Biochemist: The target is an aromatic-ring-hydroxylating dioxygenase from Alphaproteobacteria, possibly one domain of it: MSTLEKIGPAIAREGVITLQEAAEFIWREAELLDRQEYQEWLSLWLDEGLYIVPIERDQGDNAAKLNVLYDDAEMRKARVKRLKSGFSISSAPSARTVRTTSRFVLSAGDEASVEVRCAQHIVEYKFERTRVLAGDATYRLVRRAGELKMERKEVLLINSDDALWGVGYLI

The starting minibinder has 85 residues: GKGYRKKLLKFLSKKDVRSLEHYANFAYYQSGDNLDVDDILWLMIEQLKRVFGKESEAMIANPEFINALKEAIRYSWEEYLKRIQ

This is the structural model for those sequences.
């Protein structure tokens, strides 16, 4: 009889979430969004997760305020469906984006969750023009069954309280 | 124009009207270049329910308020079309 072979659990990442793990997760999300891999992006979320883009630059309780977006799971799915099903009136191409995230700062958390703040810059090309959407992103990441998931993503754009014309992609 | 603002101000603060206008400017871009007024309206109503709770019931039941929201969404769409033409 052969010895029973152990298939190890997700050994590397049970317990404390490191800065490197958090950064790698956020970089993967950024790549998924730039590649418009929306179904895989949806899989990064906990069902109870919240996706928030505020309007007001101060105040902590976004649940009590109107936001650019405040999406639970149903709303995230609906938003992805809209992004995938739209068509152009002018036949203009979709925006091409590349985004970078940097300046990661871990903050309060426990063995299974962590809050991470970072800078986010999205370079957008559309209509033969380039622009940058810049913001402070705050993530709450949770390890669930050996995998990191988003419990919360909040992106406070530097121009959040101005009109945001032409943003046809996820932030 | 912005005639809808007077109608919304009967129910909402100036700050909240401005916030809805920002939402309208953003939300329809998430539907590509085609405007779906009813879909964006649904999203606005869900935010209003979350923020105002029971008070939102009177707003949502009022046809003048609902029509003003639709006007705001259409105004934002018309402004977008000017920018991409």
């Amino acid at each position: 009889m052969s010895t029973l072979e152990k298939i190890g659990p997700a050994i590397a990442r049970e317990g404390v979430i490191t800065l490197q793990e958090a950064a790698e997760f956020i970089w993967r999300e950024a790549e998924l969004l730039d590649r418009q891999e929306y179904q895989e992006w949806l899989s990064l979320w906990l069902d109870e997760g919240l996706y928030i883009v505020p309007i007001e630059r101060d105040q902590g309780d976004n649940a009590a305020k109107l936001n650019v977006l405040y999406d639970d799971a149903e709303m995230r799915k609906a938003r992805v469906k809209r992004l995938k099903s739209g068509f152009s009136i002018s036949s203009a191409p979709s925006a091409r984006t590349v985004r970078t995230t940097s300046r990661f700062v871990l903050s309060a958390g426990d063995e299974a969750s962590v809050e991470v703040r970072c800078a986010q810059h999205i370079v957008e090309y559309k209509f033969e023009r380039t622009r940058v959407l810049a913001g402070d992103a705050t993530y709450r990441l949770v390890r669930r069954a050996g995998e990191l998931k988003m419990e919360r993503k909040e992106v406070l754009l530097i121009n959040s309280d101005d009109a945001l014309w032409g943003v046809g992609y996820l932030i | 124009g912005k005639g809808y603002r007077k109608k919304l101000l009967k129910f909402l603060s100036k700050k909240d009207v401005r916030s809805l206008e920002h939402y309208a400017n953003f939300a329809y871009y998430q539907s590509g270049d085609n405007l779906d007024v009813d879909d964006i309206l649904w999203l606005m109503i869900e935010q209003l329910k979350r923020v105002f709770g029971k008070e939102s019931e009177a707003m949502i039941a009022n046809p003048e308020f609902i029509n003003a929201l639709k006007e705001a969404i259409r105004y934002s769409w018309e402004e977008y079309l000017k920018r991409i033409q």

Where do they meet?

Structural biologist: The binder's second helix lies across a hydrophobic target patch including L66, V68, L69 and V167, while its third faces the target helix carrying M75, R79 and R82. Every structure and binding effect here comes from computation, not experiment.

Biochemist: Binder F26 rests against target V68, L69, L164, V167 and I171, while binder loop residue D33 grazes target F87 to I89. Would F26->Y with D33->W make binding worse or better?

Structural biologist: Worse, by prediction. The tyrosine loses target L164, and the tryptophan only brushes target S90. A hydroxyl may suit that greasy patch poorly, though either edit could be responsible.

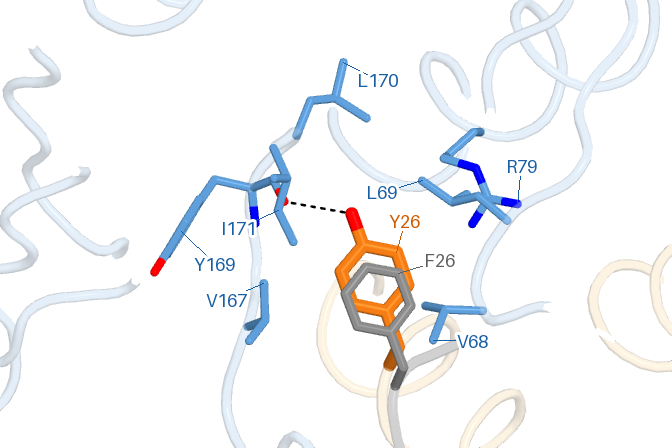
F26->Y near target V68, L69, V167 and I171, with the old side chain gray, the new one orange and target residues blue. Throughout, dashed lines are the polar contacts of just the one model drawn; only those that persist from model to model count as bonds in the text.

Biochemist: Binder Y28, in the second helix, has no lasting target contact. Is Y28->V an upgrade or a downgrade?

Structural biologist: A predicted upgrade, so it carries forward. Valine makes no lasting contact either, and binder N25 and E79 let go of target W165. The contacts don't explain the gain.

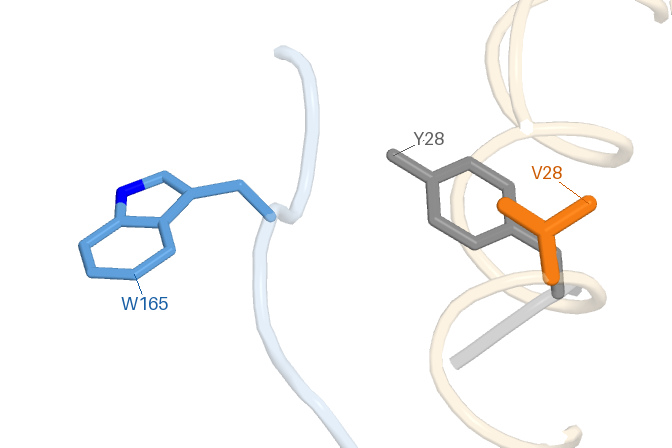
Y28->V, shown with target W165.

Biochemist: Binder Q30 touches target R79 and L83, hydrogen-bonding to R79 and the target's Y169 backbone. How would you characterise Q30->F?

Structural biologist: Impaired binding, in the model. The ring touches the same residues without the hydrogen bonds, suggesting that this spot needs a polar group.

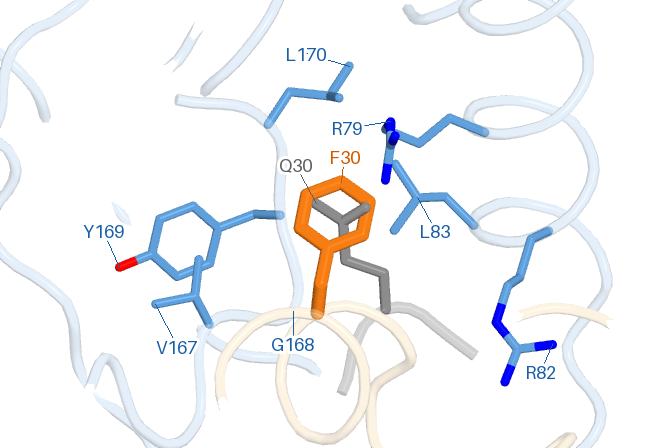
Q30->F among target R79, L83 and Y169.

Biochemist: Nearby, binder Y29 leans on target W165 and G166. Would Y29->R make binding worse or better?

Structural biologist: Far worse, as predicted against the best design so far. Arginine reaches both residues too, so the contacts offer little explanation. Perhaps its charge is poorly tolerated beside this largely nonpolar loop.

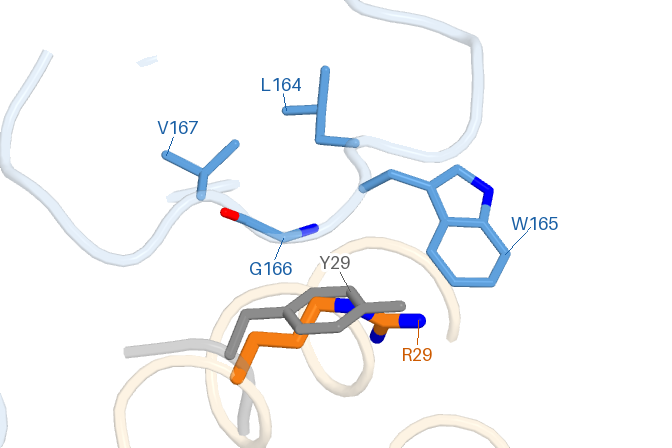
Y29->R beside target W165 and G166.

Biochemist: Binder D16 touches target L66, and binder E46, in the third helix, touches target M75. Is D16->G with E46->V an upgrade or a downgrade?

Structural biologist: A computed downgrade. Valine keeps its partner, but glycine leaves target L66, the binder shifts, and its K15 loses a salt bridge to target E56. Glycine may loosen the second helix, although this candidate doesn't separate the edits.

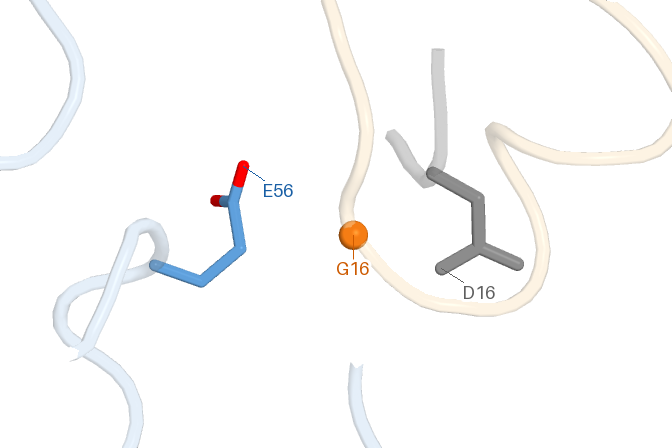
D16->G near target E56, with the old binder overlaid on the new pose.

Biochemist: Binder H22 meets target I55 and D161 to A163, while binder V51 meets target A64 to L66. What is the outcome of H22->R with V51->P?

Structural biologist: Essentially unchanged predicted binding, so neither is kept. Arginine hydrogen-bonds to the target backbone at D161 and D162, and proline retains valine's neighbours, but binder Q47 loses its bond to target N67. Gains and losses may cancel.

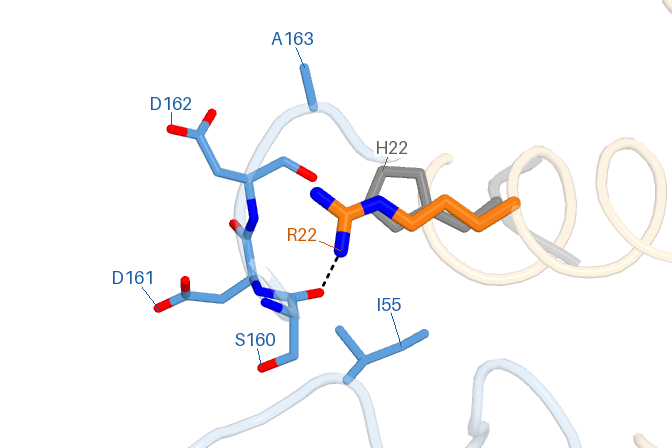
H22->R near target I55, D161 and D162.

Biochemist: In the third helix, binder D39 forms a salt bridge with target R82. Would D39->F make binding worse or better?

Structural biologist: Better, in the prediction, and it joins Y28->V. The ring lies against target A78, R79 and R82, while binder D36 takes over the salt bridge. Arginine has a long hydrocarbon stem, so the ring probably adds nonpolar contact without sacrificing charge pairing.

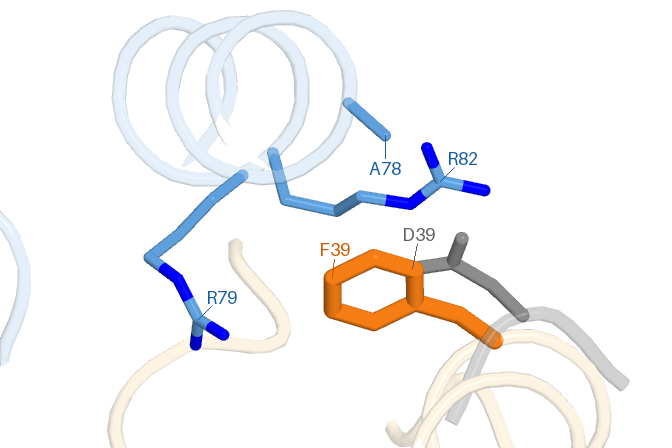
D39->F beside target A78, R79 and R82.

Biochemist: Binder F39 now covers those residues, while binder Y80, in the fifth helix, has no consistent partner. Is F39->Q with Y80->F an upgrade or a downgrade?

Structural biologist: A large predicted downgrade. Glutamine hydrogen-bonds to target R82, but the ring's packing and binder D36's salt bridge disappear. Binder F80 reaches target F87. Losing the ring at 39 is a plausible cause, though Y80->F may contribute.

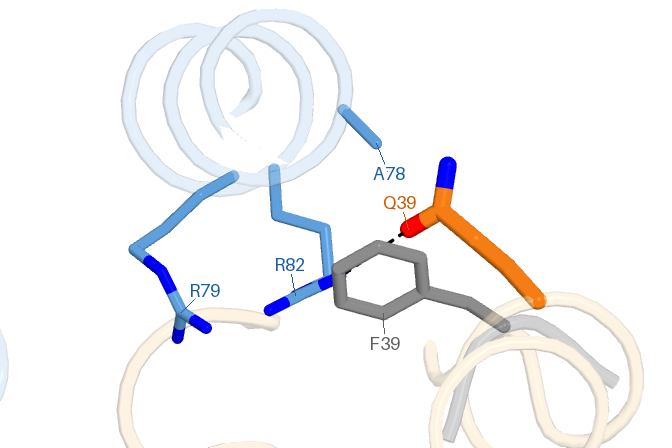
F39->Q beside target A78, R79 and R82.

Biochemist: Binder Y29 currently touches target W165 to V167, and binder L43 touches target M75. Characterise Y29->G with L43->F.

Structural biologist: Improved binding in the model, and both carry forward. Glycine only skims the target, while phenylalanine spans target M75 and R79. The binder's loop gains hydrogen bonds, from S31 to target R82 and from D33 to target G86 and S91. Less bulk at 29 may let that loop settle, or the ring at 43 may fill space better. Neither edit can take sole credit.

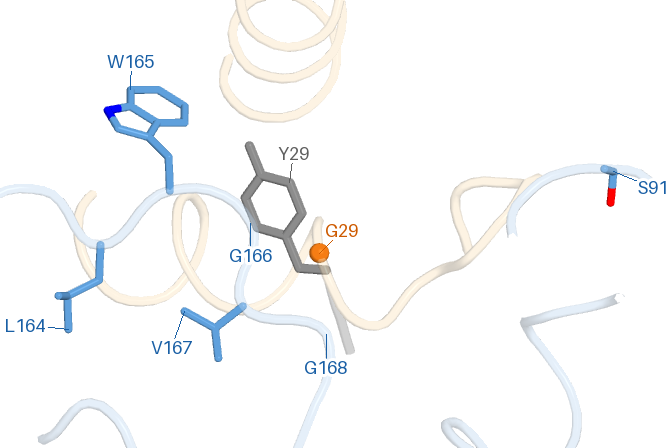
Y29->G near target S91 and W165 to G168.

Biochemist: Binder Y23, in the second helix, sits against target V68. Would Y23->I make binding worse or better?

Structural biologist: Better, by computation, so it enters the best design so far. Isoleucine keeps that contact, binder Q30 gains a hydrogen bond to the target's V167 backbone, and binder Q47 reaches target Y70, though binder H22 loses some contacts. A compact hydrophobic side chain may seat the helices more snugly.

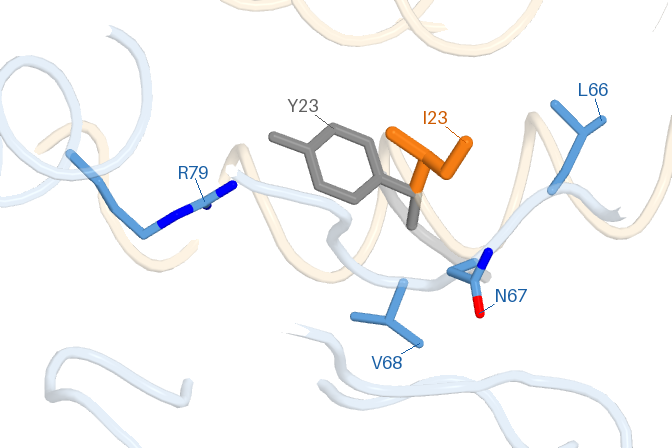
Y23->I near target L66, N67 and V68.

Biochemist: Binder R50, in the third helix, touches target A63 and Y70 and hydrogen-bonds to the target backbone at A63 and K65. Is R50->W an upgrade or a downgrade?

Structural biologist: A modelled downgrade. Of those partners, tryptophan keeps only Y70. Its broad, rigid ring may fit poorly against the target loop.

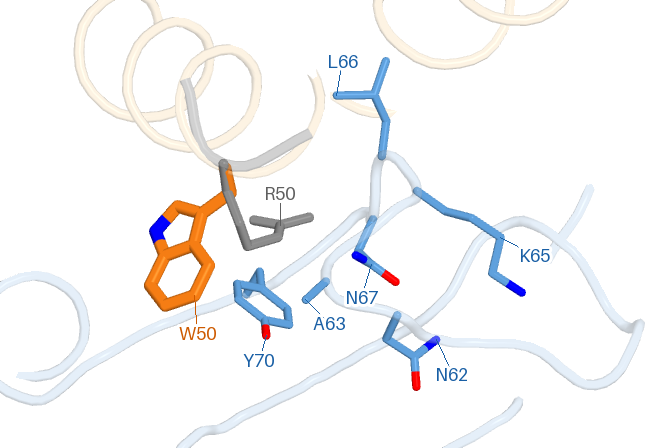
R50->W near target A63, K65 and Y70.

Biochemist: Binder E46 still touches target M75. What is the outcome of E46->D?

Structural biologist: Predicted binding is about the same, so glutamate stays. The shorter aspartate falls out of contact, while binder F39 picks up target M75. The original contact seems minor or replaceable.

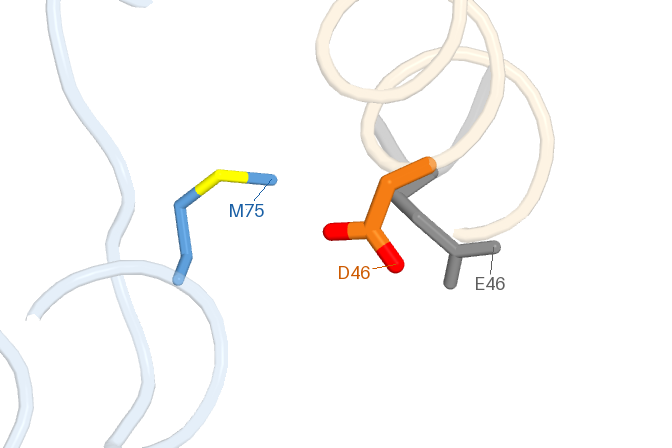
E46->D, shown with target M75.

Biochemist: Binder Y80 now rests on target W165. Would Y80->M make binding worse or better?

Structural biologist: Neither, by prediction, so tyrosine remains. Methionine meets the same tryptophan, suggesting that this contact doesn't require an aromatic ring.

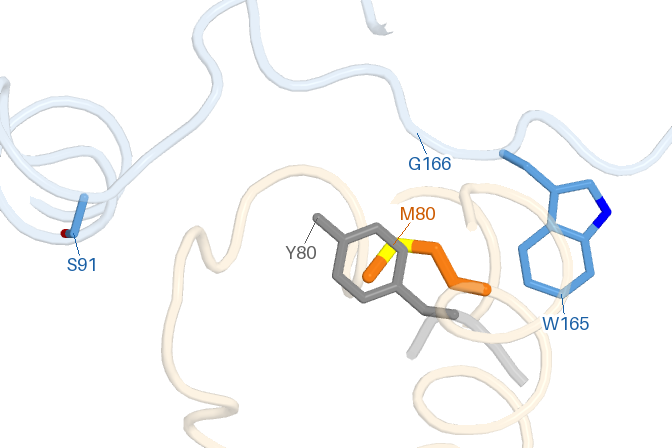
Y80->M near target S91, W165 and G166.

Biochemist: Binder N25, in the second helix, touches target A163 and W165. Is N25->I an upgrade or a downgrade?

Structural biologist: A sideways move in the model, and it isn't kept. Isoleucine has the same partners, so extra hydrophobicity apparently adds little here.

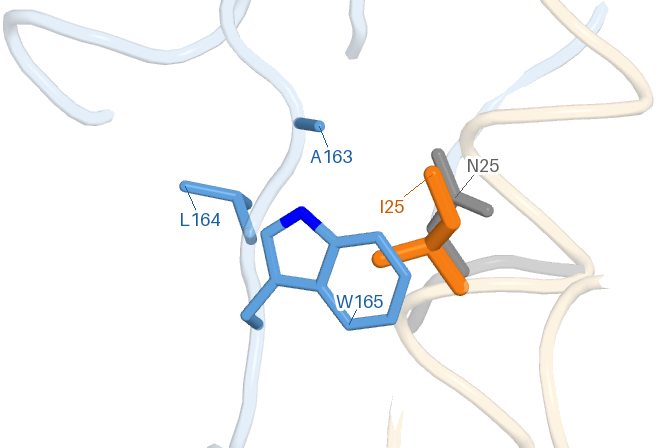
N25->I beside target A163, L164 and W165.

Biochemist: Binder R50 retains its contacts with target A63 and Y70 and its bonds to the target backbone. Characterise R50->I.

Structural biologist: Roughly unchanged predicted binding, so arginine stays. Isoleucine loses the hydrogen bonds but touches both A63 and Y70. Those bonds therefore seem dispensable, and tryptophan's problem is more likely its shape or the lost A63 contact.

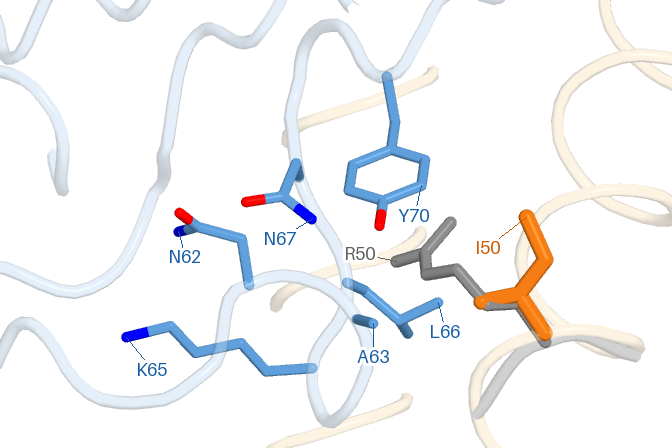
R50->I near target A63, K65 and Y70.

Biochemist: Which candidate is best overall?

Structural biologist: The one combining Y23->I, Y28->V, Y29->G, D39->F and L43->F. Its interface is confidently modelled, and it is predicted to bind far better than the start: GKGYRKKLLKFLSKKDVRSLEHIANFAVGQSGDNLDVDFILWFMIEQLKRVFGKESEAMIANPEFINALKEAIRYSWEEYLKRIQ

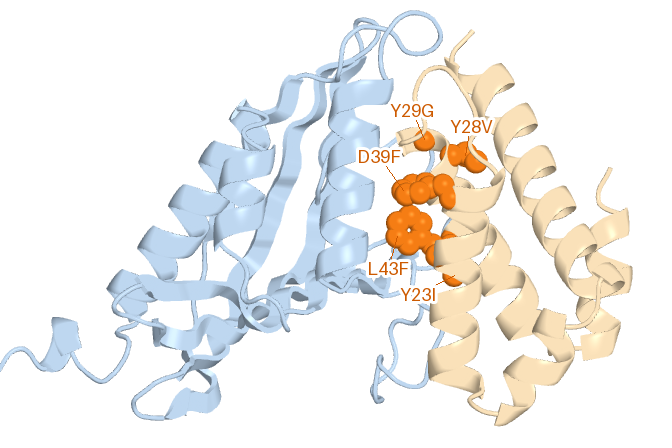
The whole final complex, with the target pale blue, the binder pale orange and side chains that differ from the start as orange spheres.

Biochemist: What does this target want from a binder?

Structural biologist: On the binder's second helix, the predictions favor hydrophobic L20, compact I23 and aromatic F26 over the target patch around L66 and V68, with polar Q30 bonding to target R79 and nearby backbone. On the third, they favor phenylalanine at 39 against target A78 and R82, and arginine or isoleucine at 50 reaching target A63 and Y70. Binder G29 and F43 are favored as a pair, and V28 without a clear contact explanation. Binder positions 25, 46 and 80 tolerate the single edits tried.

The predictions argue against arginine at 29, phenylalanine at 30 and tryptophan at 50. They also disfavor F26->Y with D33->W, D16->G with E46->V, and especially F39->Q with Y80->F.